# Fitting a minibinder to a HepT-like protein

A site that mixes exposed hydrocarbon with charged and polar groups poses a chemical problem: a binder must cover the oily parts while replacing the hydrogen bonds that the polar parts made with water. The target here, a HepT-like domain-containing protein from Poribacteria bacterium, offered such a surface on its helices and adjoining loops. All structures and binding outcomes were predictions, with no experimental affinity data behind them.

Target sequence: MNRKRLTQRINDELDKIDGILERIQRGLDNIDVLPVAAREFIENTIATDLADVYRGIENIFLRIAREVDRHVPTGSRWHKNLLAQMTEKRPERLPVISERTSTQLEELLDFRHKVNNIYGKELRYEKTIPHAKLIDSLFANVSKDLNTFTDSLEKREEDA

Starting binder, 89 residues: MLERVKKMLEEVKKNLEKYSKEEAEELLAELIELQRIHVKAKPSFGRRVDAVQYNMSPEMKKEDRDLAEMTEVLFDIFVLLIAQLSKLS

Structure prediction before any mutation:
């Protein structure tokens, strides 16, 4: 395992997610002053952006599961099993995220599932704006947990 | 479809100040329909799709970049049309 390369890949994905968060915030800043049709477009953009934030975070966890844990969950509940795996202390690494962060991410995962089912036929989902207002705080928790995790990996490399 | 939307962006940039209120509103309605198609076409976030993304081929990486660019181009057109509609109101 190349811990420096893993850290770089994690940080690259976090930077992509930051870009998505910036568009979400631009949408939030303008949504109340727009015509109804324009609000629809912004809400739909935000909903897909929130789903893409979760996807980016999940890609980070999949990389850790493959490269560090050497175990990627399978089966119908693999999304939730991956989150649970990231909270476990393992022989090769400390927990990647706290239980609190995992609970918050599960709520966003449930939102992502709902959005993917709605967008076949429907234009708006009332939970979109509430999730958008909380996403910066959630991502700050994820980023803090991931920074602590990558620091712990580099310390283990030095001691080895 | 990315090429169609990029062509739409260029046309909007060239003609923005010439659009009447009705023309800009019609373009906004078209943009909303394009967004619906784009959202529906995005890959499922199911297990097999997500696992393949971690080991994405160059072709799959290009597709992922094209989908992200589509979202950005649609948003850019939206911003231009809203600004013109605001001027005309």
């Amino acid at each position: 395992m190349n811990r420096k390369r893993l850290t770089q890949r994690i940080n690259d994905e976090l930077d992509k997610i930051d870009g998505i968060l910036e568009r979400i915030q631009r949408g939030l800043d303008n949504i109340d002053v727009l015509p109804v049709a324009a609000r629809e477009f912004i809400e739909n953009t935000i909903a897909t952006d929130l789903a893409d934030v979760y996807r980016g975070i999940e890609n980070i966890f999949l990389r850790i599961a493959r490269e560090v844990d050497r175990h990627v969950p399978t089966g119908s509940r693999w999304h939730k099993n991956l989150l649970a795996q990231m909270t476990e202390k393992r022989p090769e690494r400390l927990p990647v995220i706290s239980e609190r962060t995992s609970t918050q991410l599960e709520e966003l995962l449930d939102f992502r599932h709902k959005v993917n089912n709605i967008y076949g036929k429907e234009l708006r989902y009332e939970k979109t704006i509430p999730h958008a207002k909380l996403i910066d705080s959630l991502f700050a928790n994820v980023s803090k947990d991931l920074n602590t995790f990558t620091d712990s990996l580099e310390k283990r490399e030095e001691d080895a | 479809m990315l090429e169609r939307v990029k062509k739409m962006l260029e046309e909007v940039k060239k003609n923005l100040e010439k659009y009447s209120k009705e023309e800009a509103e019609e373009l906004l309605a078209e943009l909303i329909e394009l967004q619906r198609i784009h959202v529906k076409a995005k890959p499922s976030f199911g297990r097999r799709v997500d696992a393949v993304q971690y080991n994405m081929s160059p072709e799959m990486k290009k597709e992922d970049r094209d989908l992200a660019e589509m979202t950005e181009v649609l948003f850019d057109i939206f911003v231009l049309l809203i600004a013109q509609l605001s001027k005309l109101s």

The binder's helices 2 and 3 surrounded the target's Phe41, while the end of helix 2 and the following loop lay near the target's Arg55 and Trp78. Each design was made from, and compared with, the reference, meaning the best design so far.

## The connecting loop and its flanking helices

N55S changed a binder loop asparagine that had no lasting contact with the target. The design scored level with the starting reference and was not kept. Serine found no partner either, so exchanging these small polar groups probably mattered little.

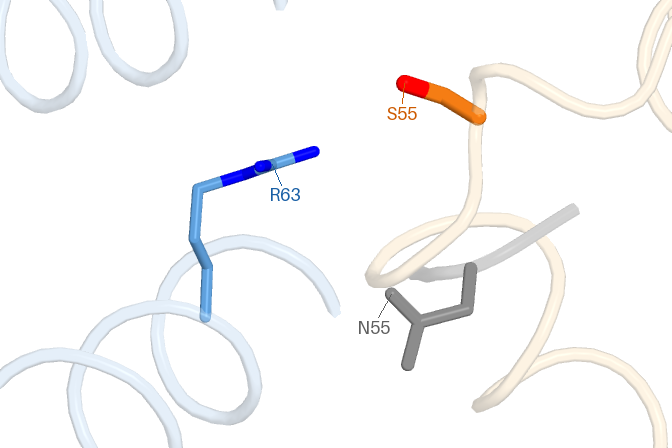
N55S near the target's Arg63, with the old side chain gray, the new one orange and target residues blue. Here and below, any dashes link polar atoms that lie close in one sampled model; the text follows the consensus of the predictions, so the two can differ.

F78H replaced a helix 3 phenylalanine that rested against the target's Leu34, Ala38, Phe41 and Ile42. Predicted affinity fell sharply. Of those partners, histidine retained only Phe41. Although aromatic, its ring is smaller and more polar, and probably covered this hydrophobic patch poorly.

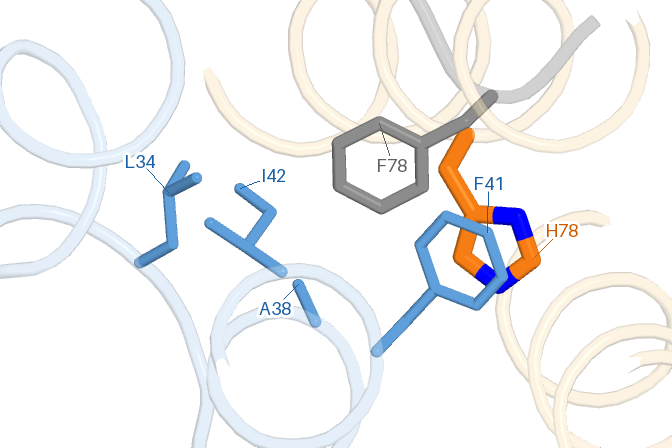
F78H with the target's Leu34, Ala38, Phe41 and Ile42.

In the loop, Q53R altered a glutamine that only grazed the target's Arg55 and Asn59. The score hardly moved. Arginine made no persistent contact, suggesting that its added charge had found no use.

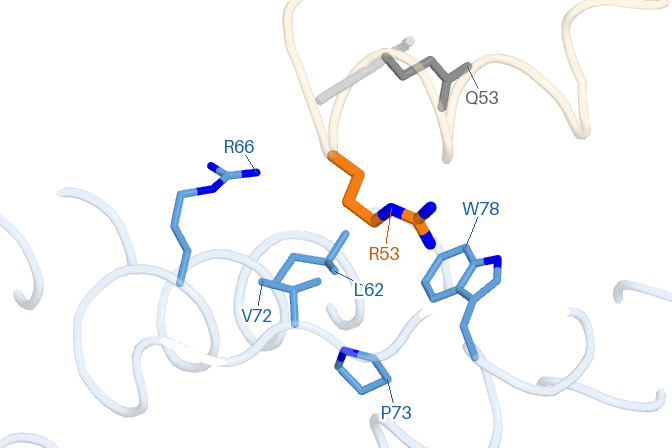
Q53R with the target's Leu62, Arg66, Val72, Pro73 and Trp78.

K40E+R47F changed two helix 2 residues, neither steadily engaged with the target. Predicted affinity stayed about the same, although the binder shifted position. Glu40 of the binder brushed the target's Lys121, and Phe47 had no regular partner. A charge reversal and a new ring had apparently added little together.

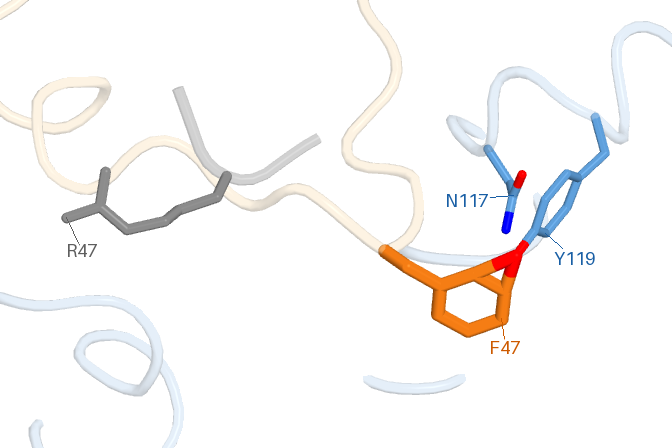
R47F with the target's Asn117 and Tyr119.

## Around the target's Phe41

L74D put an acid in place of a helix 3 leucine that leaned on the target's Phe41. This design scored below the reference. Aspartate still touched the ring, but a carboxylate is costly to remove from water, and an aromatic face probably offered little compensation.

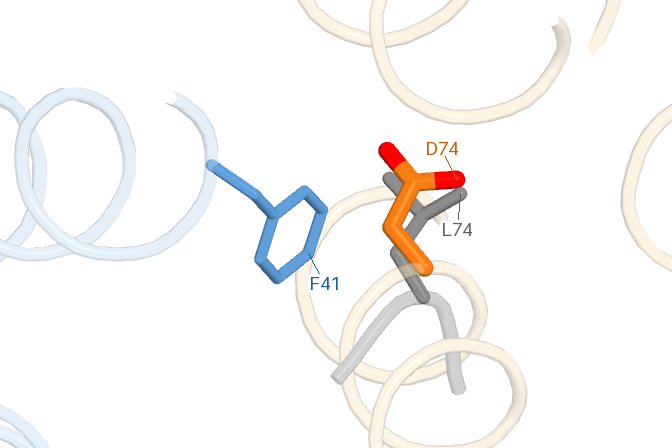
L74D beside the target's Phe41.

Next door, F75W enlarged a phenylalanine that lay against the target's Arg23, Arg26 and Ile42. Predicted affinity rose, and the design became the reference. Tryptophan kept those partners and also reached the target's Thr45. Its larger ring plausibly covered more of this mixed surface, since arginine side chains offer hydrocarbon stems as well as charged tips.

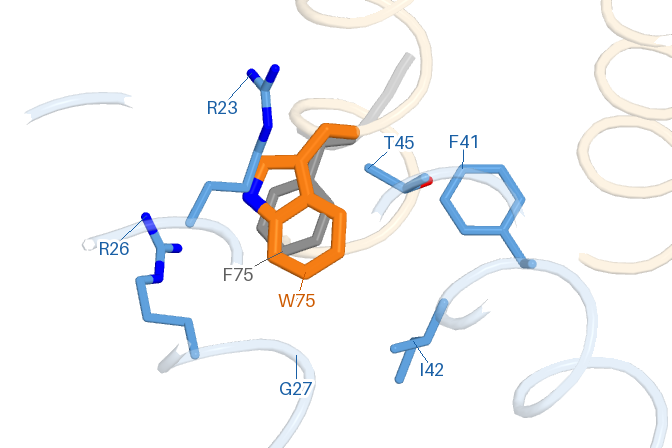
F75W with the target's Arg23, Arg26, Gly27, Phe41, Ile42 and Thr45.

Q35M replaced a helix 2 glutamine that touched the target's Phe41 and Asn44 and formed hydrogen bonds to the Phe41 backbone and Thr45. The design scored far below the Trp75 reference. No reliable binding arrangement emerged, so methionine's contacts could not be read. Methionine is about as long as glutamine but lacks its amide, which suggested that the hydrogen bonds mattered.

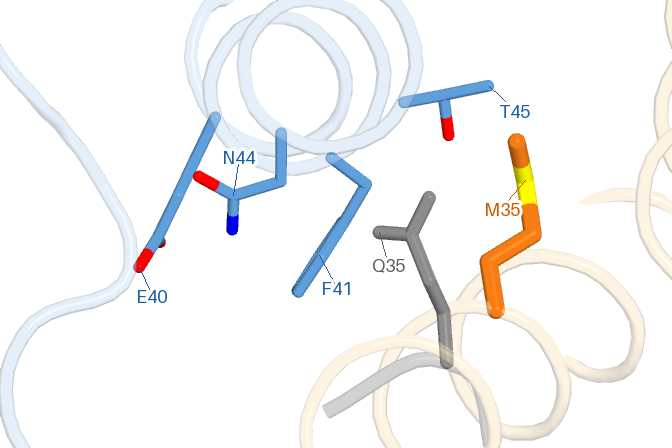
Q35M with the target's Glu40, Phe41, Asn44 and Thr45.

K42R+F78R combined substitutions at a helix 2 lysine, then only skimming the target's Thr48, and at the phenylalanine covering the target's Leu34, Ala38, Phe41 and Ile42. Predicted affinity dropped steeply, and the binder could not be placed with confidence. A charge on that hydrophobic patch was the likelier cause, given F78H, but the two substitutions were not separated.

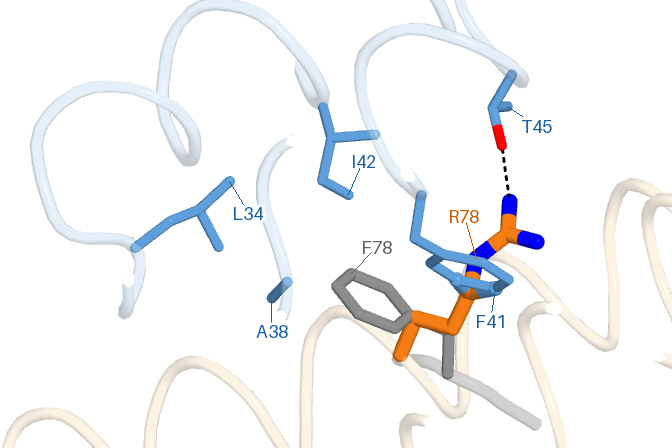
F78R with the target's Leu34, Ala38, Phe41, Ile42 and Thr45.

Q35L returned to the glutamine that hydrogen-bonded to the target's Thr45 and Phe41 backbone. It scored far below the reference, with no dependable model of the complex. Like methionine, leucine offered bulk without the amide. Both results suggested that this position needed polar bonding even though it sat beside an aromatic ring.

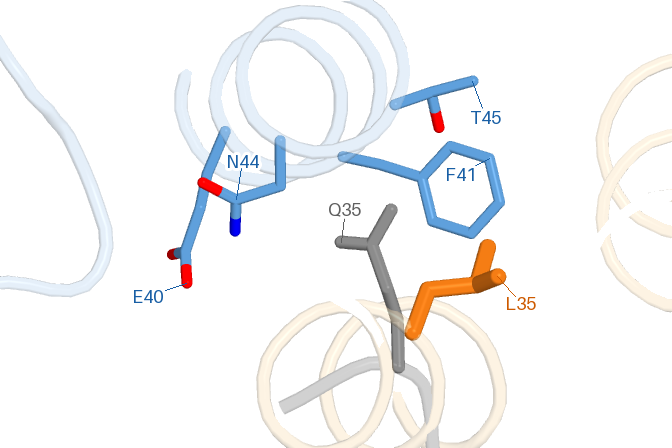
Q35L laid onto the reference's pose, with the target's Glu40, Phe41, Asn44 and Thr45.

One helical turn along, V39I lengthened a valine that contacted the target's Asn44 and Leu123. Predicted affinity was essentially unchanged, and valine stayed. Isoleucine kept both partners and added the target's Tyr119. There seemed to be room for the extra carbon, but little reward for it.

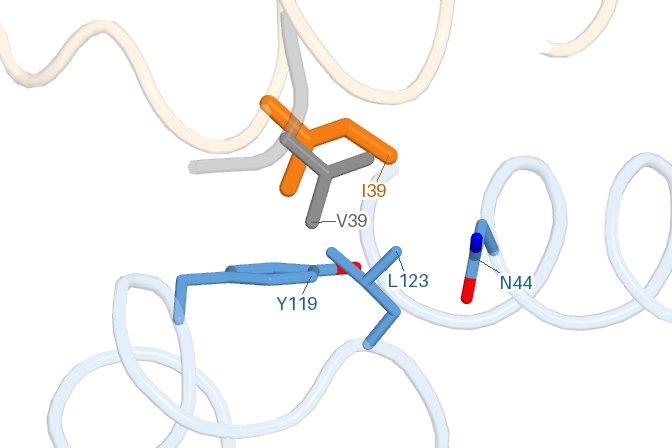
V39I with the target's Asn44, Tyr119 and Leu123.

W75M exchanged the tryptophan spanning the target's Arg23, Arg26, Ile42 and Thr45 for a flexible chain. The design scored about even with the reference, which retained tryptophan. The binder shifted, and methionine left the arginines to lie against the target's Phe41, Ile42 and Thr45. A ring was therefore apparently optional here, perhaps because other hydrophobic contacts could compensate.

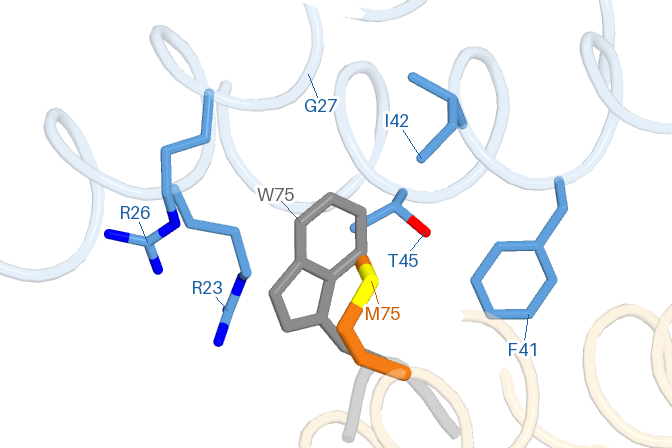
W75M with the target's Arg23, Arg26, Gly27, Phe41, Ile42 and Thr45.

## Along helix 2

L31E+R48K altered a leucine resting on the target's Phe41 and an arginine in marginal contact with the target's Arg55. Predicted affinity fell a long way, and the modelled placement was unreliable. As with L74D, an acid had replaced a leucine beside Phe41, making L31E the more plausible cause. R48K preserved its charge, but its share remained unknown.

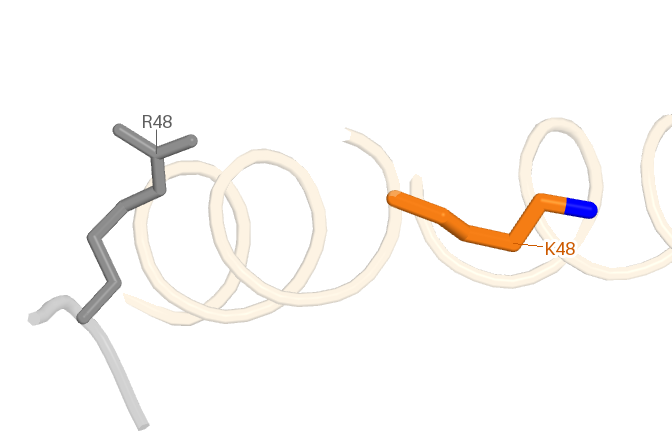
R48K laid onto the reference's pose, with no target residue close enough to be drawn.

Near the end of helix 2, A51P replaced an alanine that lightly touched the target's Trp78. The score held steady, and the substitution was set aside. Proline grazed the target's Val72 and Pro73, while the binder's Lys42 formed a salt bridge with the target's Asp52. Proline often disrupts helices, but this position near the loop may have been forgiving.

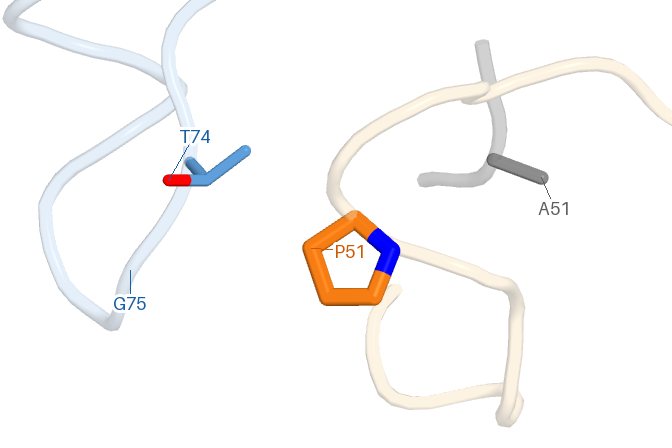
A51P with the target's Thr74 and Gly75.

V49L changed a helix 2 valine at the fringe of the target's Arg112. The design scored far above the reference and replaced it. The binder settled into a shifted position, with leucine against the target's Arg55, the binder's Pro43 against the target's Asn116, and the Lys42 salt bridge present. Leucine's longer reach probably let it cover the arginine's stem and reseat the helix. The salt bridge alone was an unlikely explanation, since it had also appeared with A51P.

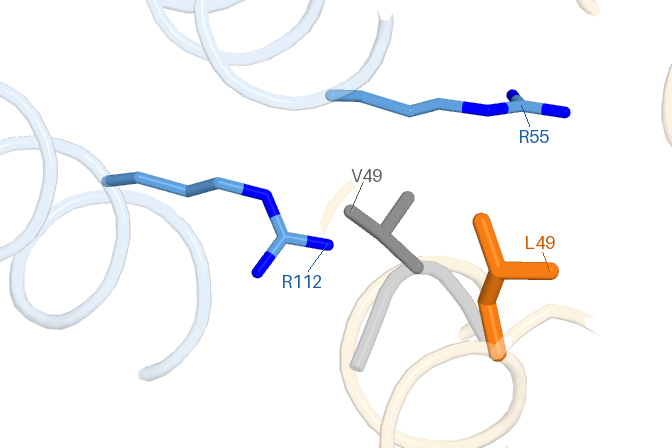
V49L with the target's Arg55 and Arg112.

## Across both helices and the loop

Q35S+W75Y was made on the reference carrying Trp75 and Leu49. The glutamine had hydrogen-bonded to the target's Asn44, Thr45 and Phe41 backbone, and the tryptophan had touched the target's Arg23, Phe41 and Thr45. Predicted affinity fell heavily. Serine still met Phe41 but made none of those bonds, while tyrosine contacted the target's Arg23, Arg26, Gly27 and Phe41. Serine was probably too short to replace the amide, consistent with the other losses at position 35, although tyrosine may have contributed.

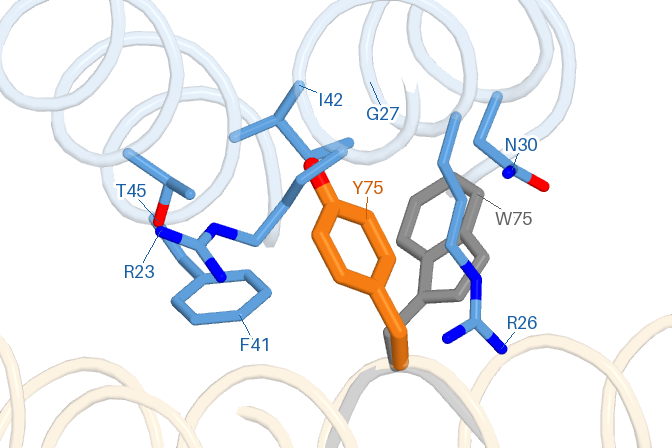
W75Y with the target's Arg23, Arg26, Gly27, Phe41, Ile42 and Thr45.

I32L+Y54F changed a helix 2 isoleucine touching the target's Ala37 and Phe41, and a loop tyrosine that lay among the target's Arg55, Glu58, Asn59, Leu62 and Trp78 and hydrogen-bonded to Glu58. The pair scored on a par with the reference and was not adopted. Leucine added contact with the target's Glu40, and phenylalanine kept the ring's neighbors without the hydrogen bond. The hydroxyl seemed dispensable, unless I32L offset its loss.

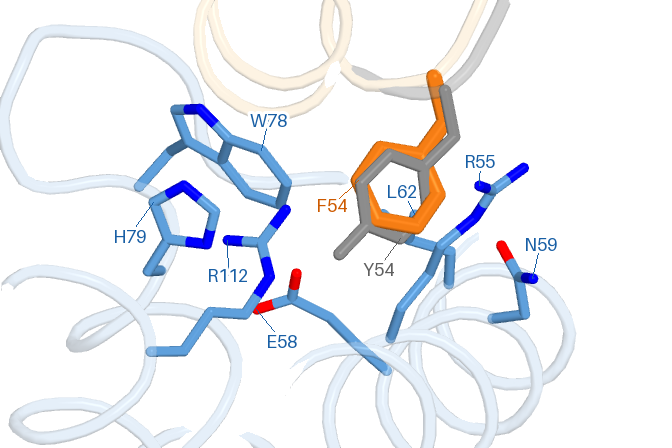
Y54F with the target's Arg55, Glu58, Asn59, Leu62 and Trp78.

P43A+S57W replaced a helix 2 proline touching the target's Asn116 and a loop serine with no sustained target contact. Predicted affinity rose, and both substitutions entered the reference. Alanine still touched Asn116 and tryptophan gained no steady partner, so their contacts did not explain the gain. Alanine may have suited the helix better by restoring a backbone NH, but neither substitution was tested alone.

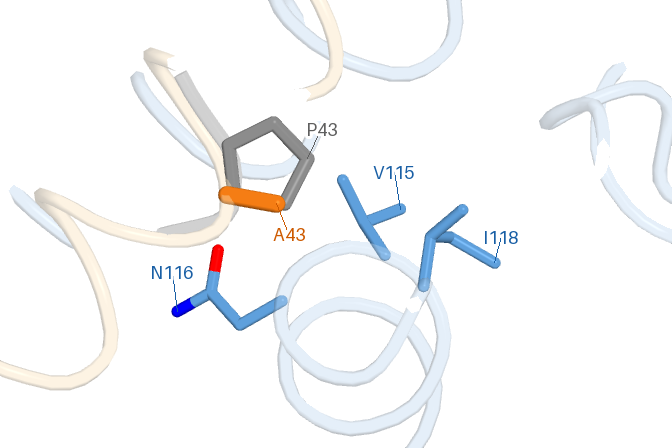
P43A with the target's Val115, Asn116 and Ile118.

## What the target asked of a binder

The best design carried P43A+V49L+S57W+F75W. It scored far above the starting binder, and its interface was predicted with confidence.

Final sequence: MLERVKKMLEEVKKNLEKYSKEEAEELLAELIELQRIHVKAKASFGRRLDAVQYNMWPEMKKEDRDLAEMTEVLWDIFVLLIAQLSKLS

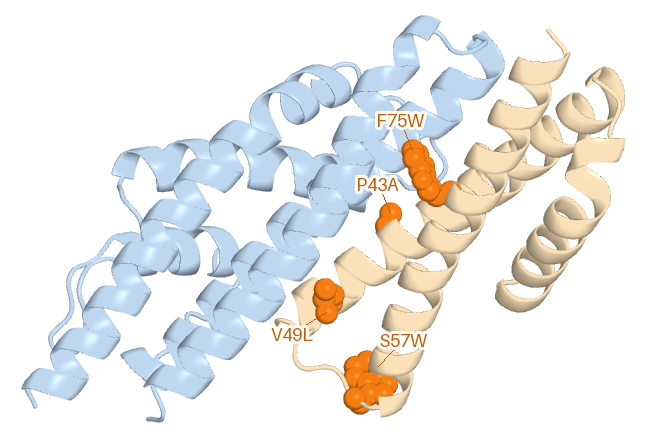
The final complex, with the target pale blue, the binder pale orange and side chains that differ from the start as orange spheres.

The predictions favored a hydrophobic surround for the target's Phe41, supplied by the binder's Leu31, Ile32, Leu74 and Phe78. Beside it they favored glutamine at binder position 35, long and polar enough to hydrogen-bond with the target's Asn44, Thr45 and Phe41 backbone. Binder position 75 suited a large, mostly nonpolar side chain, tryptophan or methionine.

Farther along, they favored leucine at binder position 49 against the target's Arg55, and alanine at 43 together with tryptophan at 57. A ring at binder position 54 lay against the target's Leu62 and Trp78. Salt bridges, including binder Lys42 to target Asp52 and binder Asp64 to target Arg55, completed the modelled interface, although their individual worth was not established.

Above all, the predictions argued against losing the amide at binder position 35 and against polar or charged replacements at 74, 78 and probably 31.